# Mutating a nanobody against a coiled-coil protein

The starting design is a 122-residue nanobody set against the helices of a coiled coil domain-containing protein from Candidatus Accumulibacter aalborgensis.

Target: MSTRRDEYIEKMKLQLDDVNAKMSALEAKAQEAKAGAHEKYQAEMAKLREQSQLAIAKLDELRAAGEDSWETMVAEMEKLRDAFIRSFHYFKSQI

Starting design: QVQLQESGGGLVQAGGSLRLSCAASGTIVSINTSGWYRQAPGKERELVAGIYIYGLTYYADSVKGRFTISRDNAKNTVYLQMNSLKPEDTAVYYCAVGKGITGRSERDFDYWGQGTQVTVSS

Here is the predicted structure of the unmutated complex.
């Protein structure tokens, strides 16, 4: 039987998996940029990769936490997820 | 299907170094997370080090500062550089990779190597 913790972790993992699966297509579009925009777009891709890694690492830290302590990490987890996902959609809309 | 082949294990004196390699072959799908685990006789298998899809690494406390995980995506190969080896590092070392983005838990890894023995003598 699934717990609230198990359900939260699975939902968060699915959200991160979904956006990360789309990162290759975004990088391909960024590579098609004219020379004048190329450095800017590669910097944005690097920022997105770092944001993704921070969210992934926080999720794994939350998964490693015990049943009695995982909820204390939810606020930061959601902040990192939101920063990554919002940055992804914003950059995708600009290119 | 992915096949993993570990190499680089062996016998070494305390204080020495070894570099483990793990080459992936076969029908390659997206490999997003990679790691090294170890199991000493009579103990549960434990995480040693991992590397996420974009290169962020993490380590067991017992190996921090001594071991370095790295990856060469062009060769589909993951490495573990082991320095300042201690007798307590003696174990069978397993390479593991997964299609998902998460790590640290054995469930995150879909494919496992057969292991390579590392023995550190005093």
């Amino acid at each position: 039987m699934s717990t609230r913790r198990d359900e939260y972790i699975e939902k968060m993992k699915l959200q991160l998996d979904d956006v990360n699966a789309k990162m290759s297509a975004l990088e391909a579009k960024a590579q098609e940029a004219k020379a004048g925009a190329h450095e800017k777009y590669q910097a944005e891709m690097a920022k997105l990769r770092e944001q993704s890694q921070l969210a992934i690492a926080k999720l794994d830290e939350l998964r490693a936490a015990g049943e009695d302590s995982w909820e204390t990490m939810v606020a930061e987890m959601e902040k990192l997820r939101d920063a990554f996902i919002r940055s992804f959609h914003y950059f995708k809309s600009q290119i | 299907q992915v096949q993993l082949q570990e190499s680089g294990g062996g016998l070494v004196q305390a204080g020495g170094s070894l570099r483990l390699s793990c080459a992936a072959s076969g029908t390659i799908v997206s490999i997003n997370t990679s790691g090294w685990y170890r199991q000493a006789p009579g103990k549960e298998r434990e995480l040693v080090a991992g590397i996420y899809i974009y290169g962020l690494t993490y380590y067991a406390d017992s190996v921090k500062g001594r071991f370095t995980i790295s990856r060469d995506n062009a060769k589909n190969t993951v490495y573990l550089q082991m320095n300042s080896l201690k007798p307590e590092d003696t174990a069978v070392y397993y390479c593991a990779v997964g299609k998902g983005i998460t790590g640290r838990s054995e469930r995150d890894f879909d494919y496992w190597g057969q292991g390579t023995q590392v023995t550190v003598s005093s």

Numbering is sequential along each chain. The binder's CDR2 loop lies against the target from R49 to D60 and reaches M23, while CDR3 spans target K13 to N20 and I56 to R63.

All structures and effects on binding here come from computation, with no experiment behind them. Each design mutates the best design so far and is compared with it.

## 1. Y54->F and I101->L

Binder Y54 packs against target M23, R49, S52 and Q53, and binder I101 against target L16, D17, N20 and I56. Do Y54->F and I101->L improve recognition?

Prediction: No, recognition worsens sharply. No reliable binding pose emerges, and either mutation could be responsible.

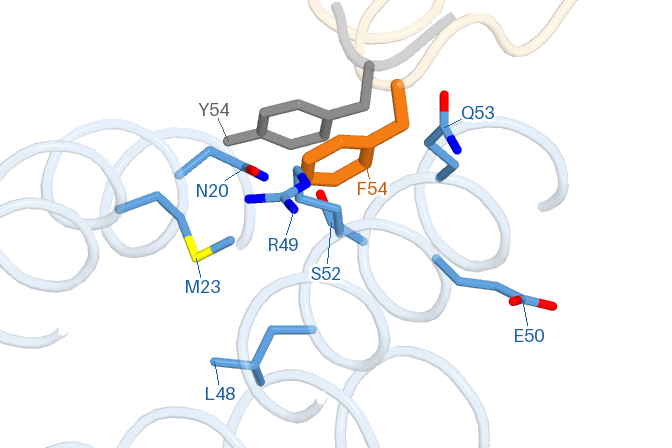
Y54->F overlaid on the earlier pose near target M23, R49 and Q53, with the old side chain gray, the new orange and the target blue. In every panel, a dashed line is a polar contact in that particular model; the text goes by what most predictions agree on, which may be fewer bonds.

## 2. Y52->H

Binder Y52 rests on target I56, A57 and D60 and hydrogen-bonds to D60. True or false: Y52->H binds about as well as the best design so far?

Prediction: False; it binds far worse. Its placement is uncertain. Histidine may be too short to preserve both the packing and the bond.

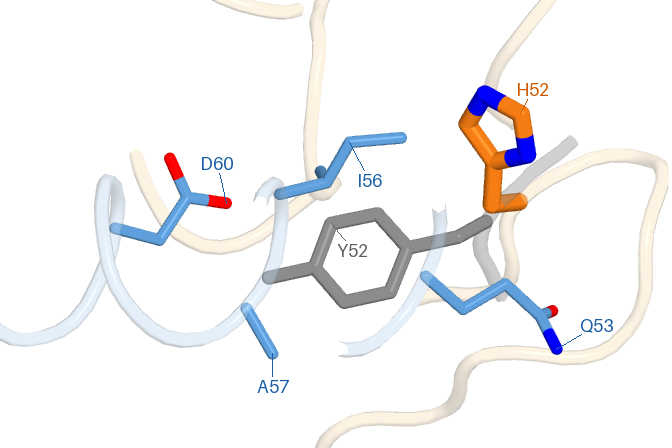
Y52->H overlaid on the earlier pose near target I56, A57 and D60.

## 3. G103->Q

The backbone of binder G103 hydrogen-bonds to target D60. Does G103->Q weaken or strengthen the grip?

Prediction: It weakens it greatly. The model finds no convincing pose, perhaps because a long side chain crowds the backbone's approach to D60.

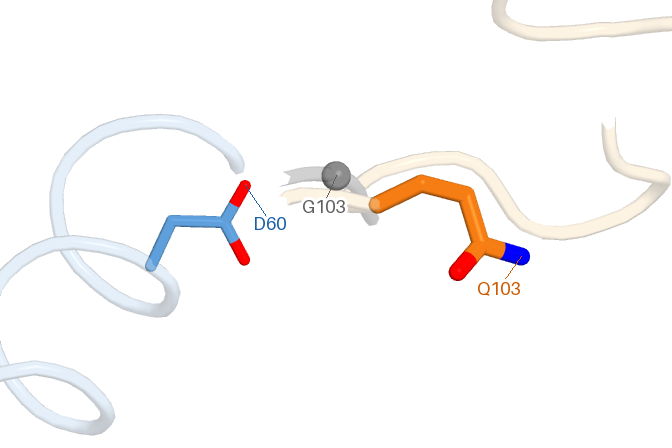
G103->Q overlaid on the earlier pose near target D60.

## 4. Y54->F

Y54->F alone removes the hydroxyl from the ring lying against target M23, R49, S52 and Q53. Is it better, worse or a tie?

Prediction: Much worse. No dependable pose is found. The hydroxyl seems to matter, though the starting contacts do not show why.

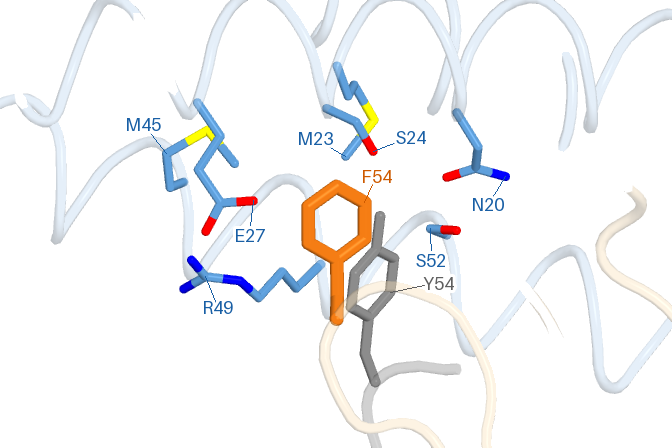
Y54->F with target M23, E27, R49 and S52.

## 5. Y54->L and I101->W

Y54->L shrinks the side chain by target M23 and R49, while I101->W enlarges the one by target D17, N20 and I56. Where does this design land?

Prediction: Far below the best design so far. With no trustworthy pose, the two effects cannot be separated.

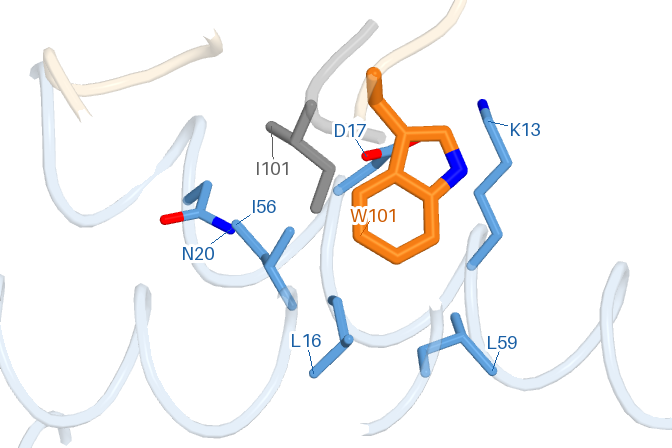
I101->W with target L16, D17, N20 and I56.

## 6. T102->K and D108->E

Binder T102 touches target K13, L59 and D60. Binder D108 forms a salt bridge with target R63, close to the like-charged D60. Do T102->K and D108->E improve recognition?

Prediction: No, it worsens greatly. The pose is unresolved. Lysine might repel target K13, or the longer acid might disturb the salt bridge.

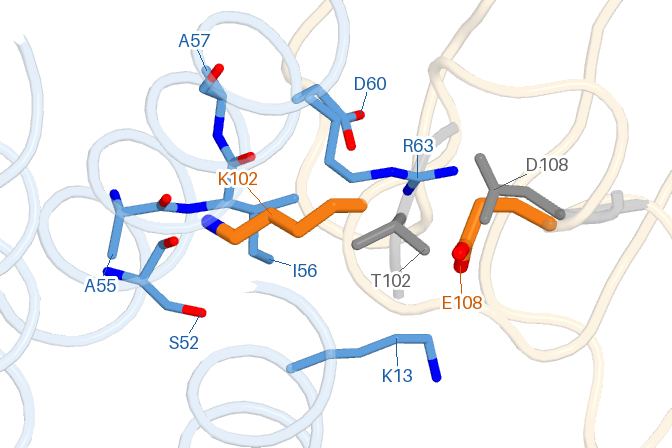
T102->K and D108->E overlaid on the earlier pose near target K13, D60 and R63.

## 7. L56->V and T102->V

Binder L56 meets target Q53 through packing and a backbone hydrogen bond, and T102 sits by target K13, L59 and D60. True or false: L56->V with T102->V leaves binding about equal?

Prediction: False; binding is far worse. No clear pose results. Either shortening leucine or losing threonine's hydroxyl could be costly.

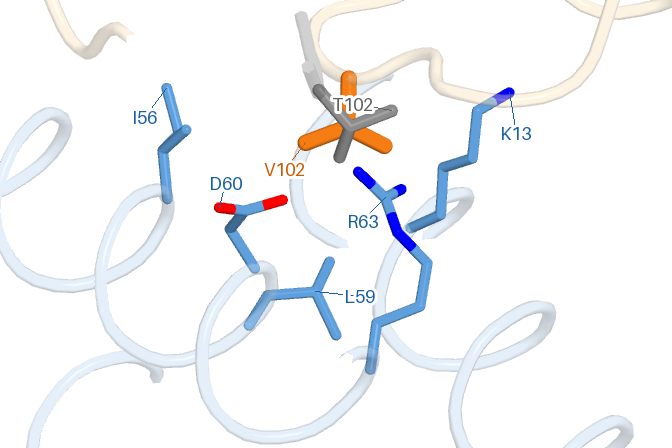
T102->V with target K13, L59 and D60.

## 8. Y52->T and I101->L

Binder Y52 bonds to target D60, and both it and I101 pack against target I56. Do Y52->T and I101->L loosen or tighten the grip?

Prediction: They loosen it greatly. The binder has no reliable placement. Losing tyrosine's reach is a plausible cause, but neither mutation is isolated.

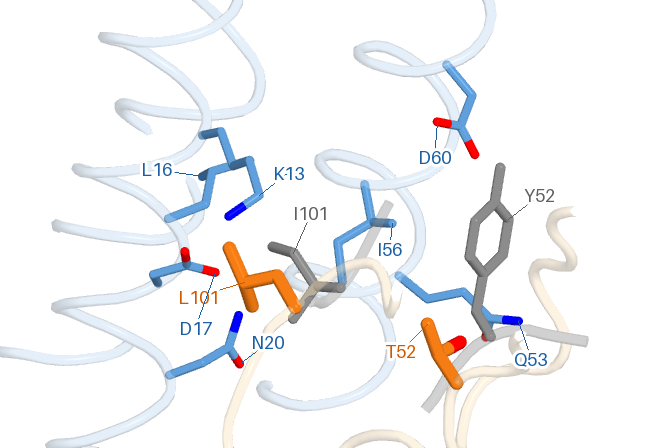
Y52->T and I101->L with target N20, I56 and D60.

## 9. Y54->L

Y54->L alone replaces the ring against target M23, R49, S52 and Q53 with a branched side chain. Better, worse or a tie?

Prediction: Much worse. No credible pose appears. As with phenylalanine, hydrophobicity alone seems a poor substitute for tyrosine.

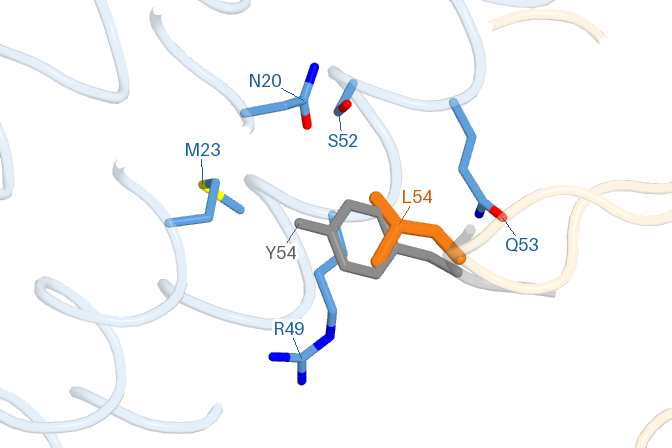
Y54->L overlaid on the earlier pose near target M23, R49 and Q53.

## 10. I101->S

Binder I101 packs against target L16, D17, N20 and I56. Where does I101->S land relative to the best design so far?

Prediction: Above it. Serine keeps the I56 contact, hydrogen-bonds to D17 and N20, and adds a backbone bond to D17. These polar neighbours probably welcome a hydroxyl. S101 is carried forward.

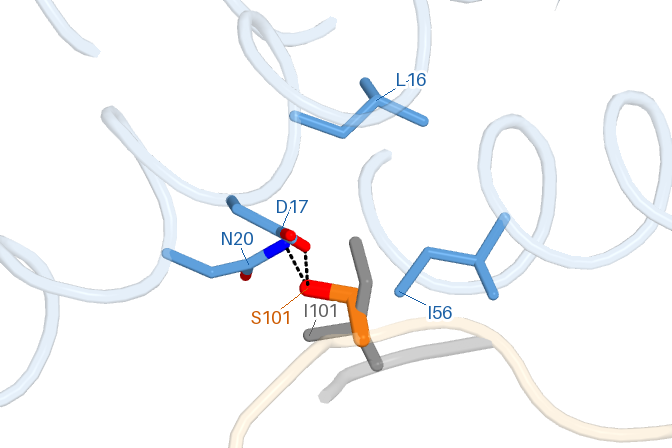
I101->S with target D17, N20 and I56.

## 11. Y54->K

Binder Y54 lies by target M23, R49 and Q53. Does Y54->K improve recognition?

Prediction: No, it worsens sharply. The pose is undetermined. Lysine lacks tyrosine's ring and hydroxyl, and may also repel R49.

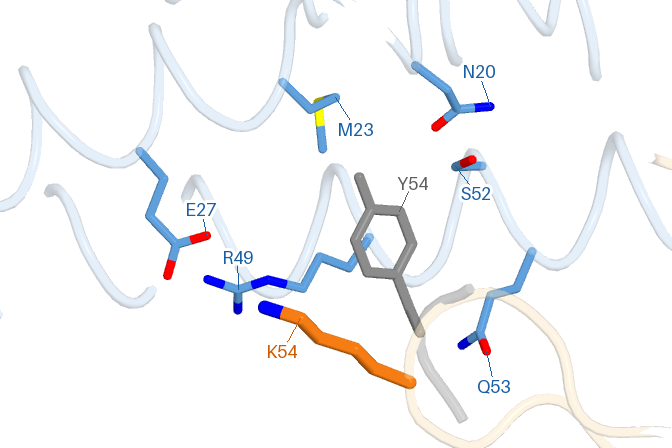
Y54->K overlaid on the earlier pose near target M23, E27 and R49.

## 12. G100->K

Binder G100 only grazes target K13 and D17. True or false: G100->K binds about as well as the best design so far?

Prediction: False; it binds far worse. Lysine packs against D17 but brings positive charge near K13. Binder I53 and L56 gain packing, while Y52, S101 and T102 lose some. Repulsion and a disturbed loop may both contribute.

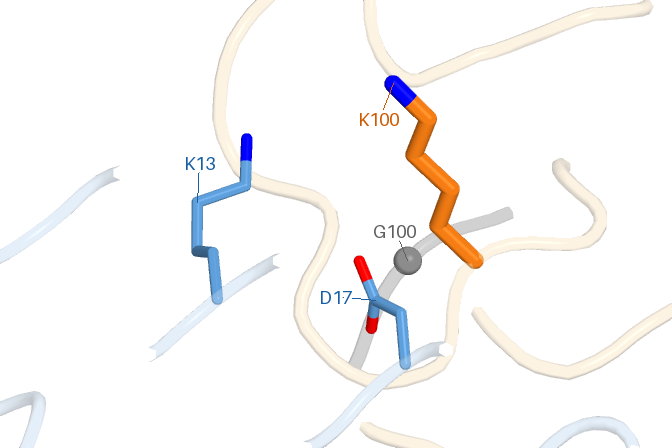
G100->K with target K13 and D17.

## 13. I53->R

Binder I53 makes only glancing contact with target I56. Does I53->R weaken or strengthen the grip?

Prediction: It strengthens it. Arginine hydrogen-bonds to target S24 and the backbone of N20, and its polar reach probably explains the gain. Binder Y54 now bonds to target E27, and S101 loses its bond to N20. Binder T102 trades target L59 for K13 and I56. R53 is kept.

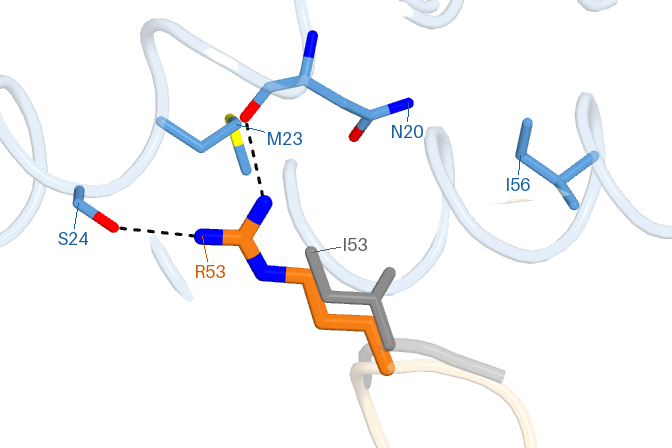
I53->R with target N20, S24 and I56.

## 14. Y58->N and S101->G

Binder Y58 has no lasting target contact, while S101 bonds to target D17 and touches I56. Is Y58->N with S101->G better, worse or a tie?

Prediction: Much worse. Glycine merely brushes I56, N58 makes no stable contact, and the binder shifts, with its Y52 leaving target D60 for N20 and S52. Losing the D17 bonds may unseat it, though Y58->N could contribute.

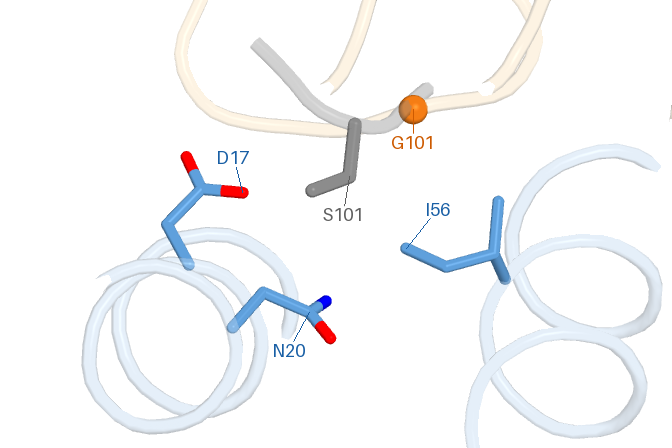
S101->G with target D17, N20 and I56.

## 15. T102->I

Binder T102 now packs against target K13, I56 and D60. Where does T102->I land?

Prediction: Far below the best design so far. Isoleucine keeps those contacts and adds L59 and R63, so lost packing is no explanation. These largely charged surroundings may prefer a small polar residue.

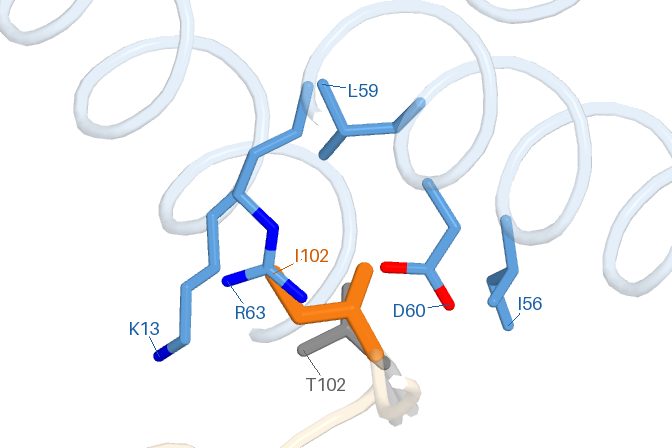
T102->I with target K13, I56, L59, D60 and R63.

## 16. S101->Y and G103->A

Binder S101 bonds to target D17 and touches I56, while the G103 backbone bonds to target D60 and R63. Do S101->Y and G103->A improve recognition?

Prediction: Yes, recognition improves. Tyrosine gives up the D17 bonds but packs against D17, N20 and I56 and bonds to the backbone of target A21. Alanine keeps only the D60 bond. Binder R104 adds a backbone bond to D60, and T102 leaves target K13. Broader packing and a steadier loop may help, but neither mutation can be credited alone. Both are kept.

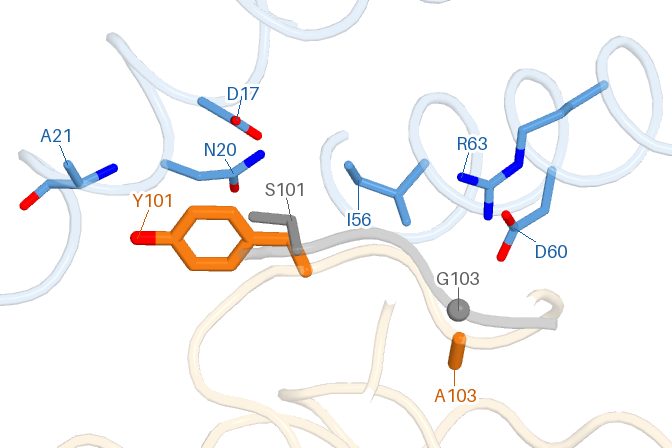
S101->Y and G103->A with target D17, N20, A21 and D60.

## 17. Y54->L

Binder Y54 now rests against target M23, R49 and Q53. True or false: in this setting, Y54->L leaves binding about equal?

Prediction: False; binding is far worse. Leucine retains R49 and Q53 but loses M23. Binder R53 gains a salt bridge to target E27, while R53 and Y101 lose their bonds to the target backbone. Tyrosine may help position both loops.

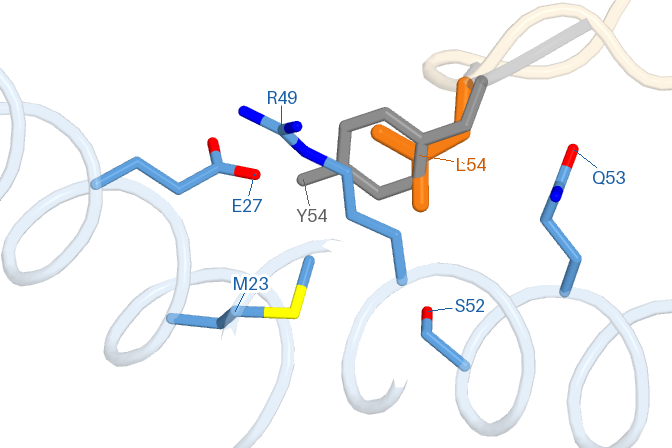
Y54->L with target M23, E27, R49 and Q53.

## 18. Y52->K

Binder Y52 still packs against target I56, A57 and D60 and bonds to D60. Does Y52->K weaken or strengthen the grip?

Prediction: It weakens it greatly. No secure pose emerges. Lysine could pair with D60, but probably cannot replace tyrosine's combination of flat packing and a well-placed hydroxyl.

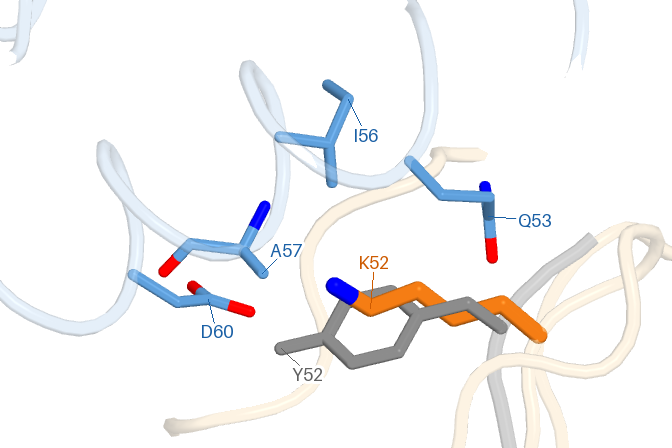
Y52->K overlaid on the earlier pose near target I56, A57 and D60.

## What this target wants

Design 16 is the best overall, carrying I53->R, I101->Y and G103->A relative to the start. Its interface is modelled with confidence, and its predicted binding is far better than the starting design's.

Final design: QVQLQESGGGLVQAGGSLRLSCAASGTIVSINTSGWYRQAPGKERELVAGIYRYGLTYYADSVKGRFTISRDNAKNTVYLQMNSLKPEDTAVYYCAVGKGYTARSERDFDYWGQGTQVTVSS

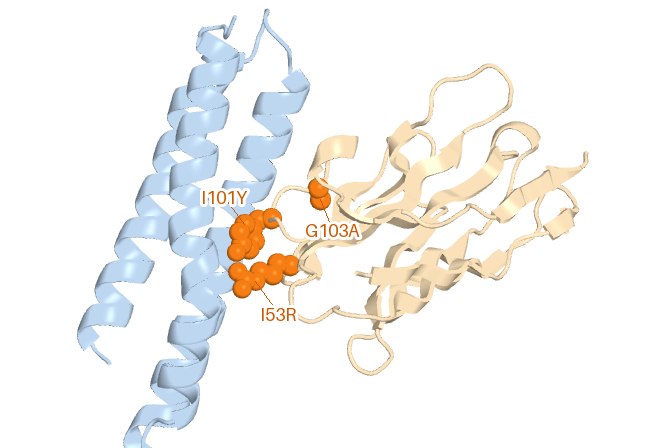
The final complex, with the target pale blue, the binder pale orange and side chains that differ from the start as orange spheres.

In CDR2, the predictions favor tyrosine at 52, against target I56, A57 and D60, and at 54, against target M23, R49 and Q53. Every replacement tried at either position fares far worse. Position 53 benefits from arginine's reach to target N20 and S24.

In CDR3, they favor a hydroxyl-bearing residue at 101 near target D17 and N20: serine, or tyrosine together with A103. Threonine suits 102, and a small residue suits 103, where the backbone bonds to target D60. Binder L56, R104 and D108 complete the interface at target Q53, D60 and R63, though none is tested alone.

The predictions argue against lysine at 100 beside target K13, isoleucine at 102, glutamine at 103, and giving up either CDR2 tyrosine, even for a close chemical relative.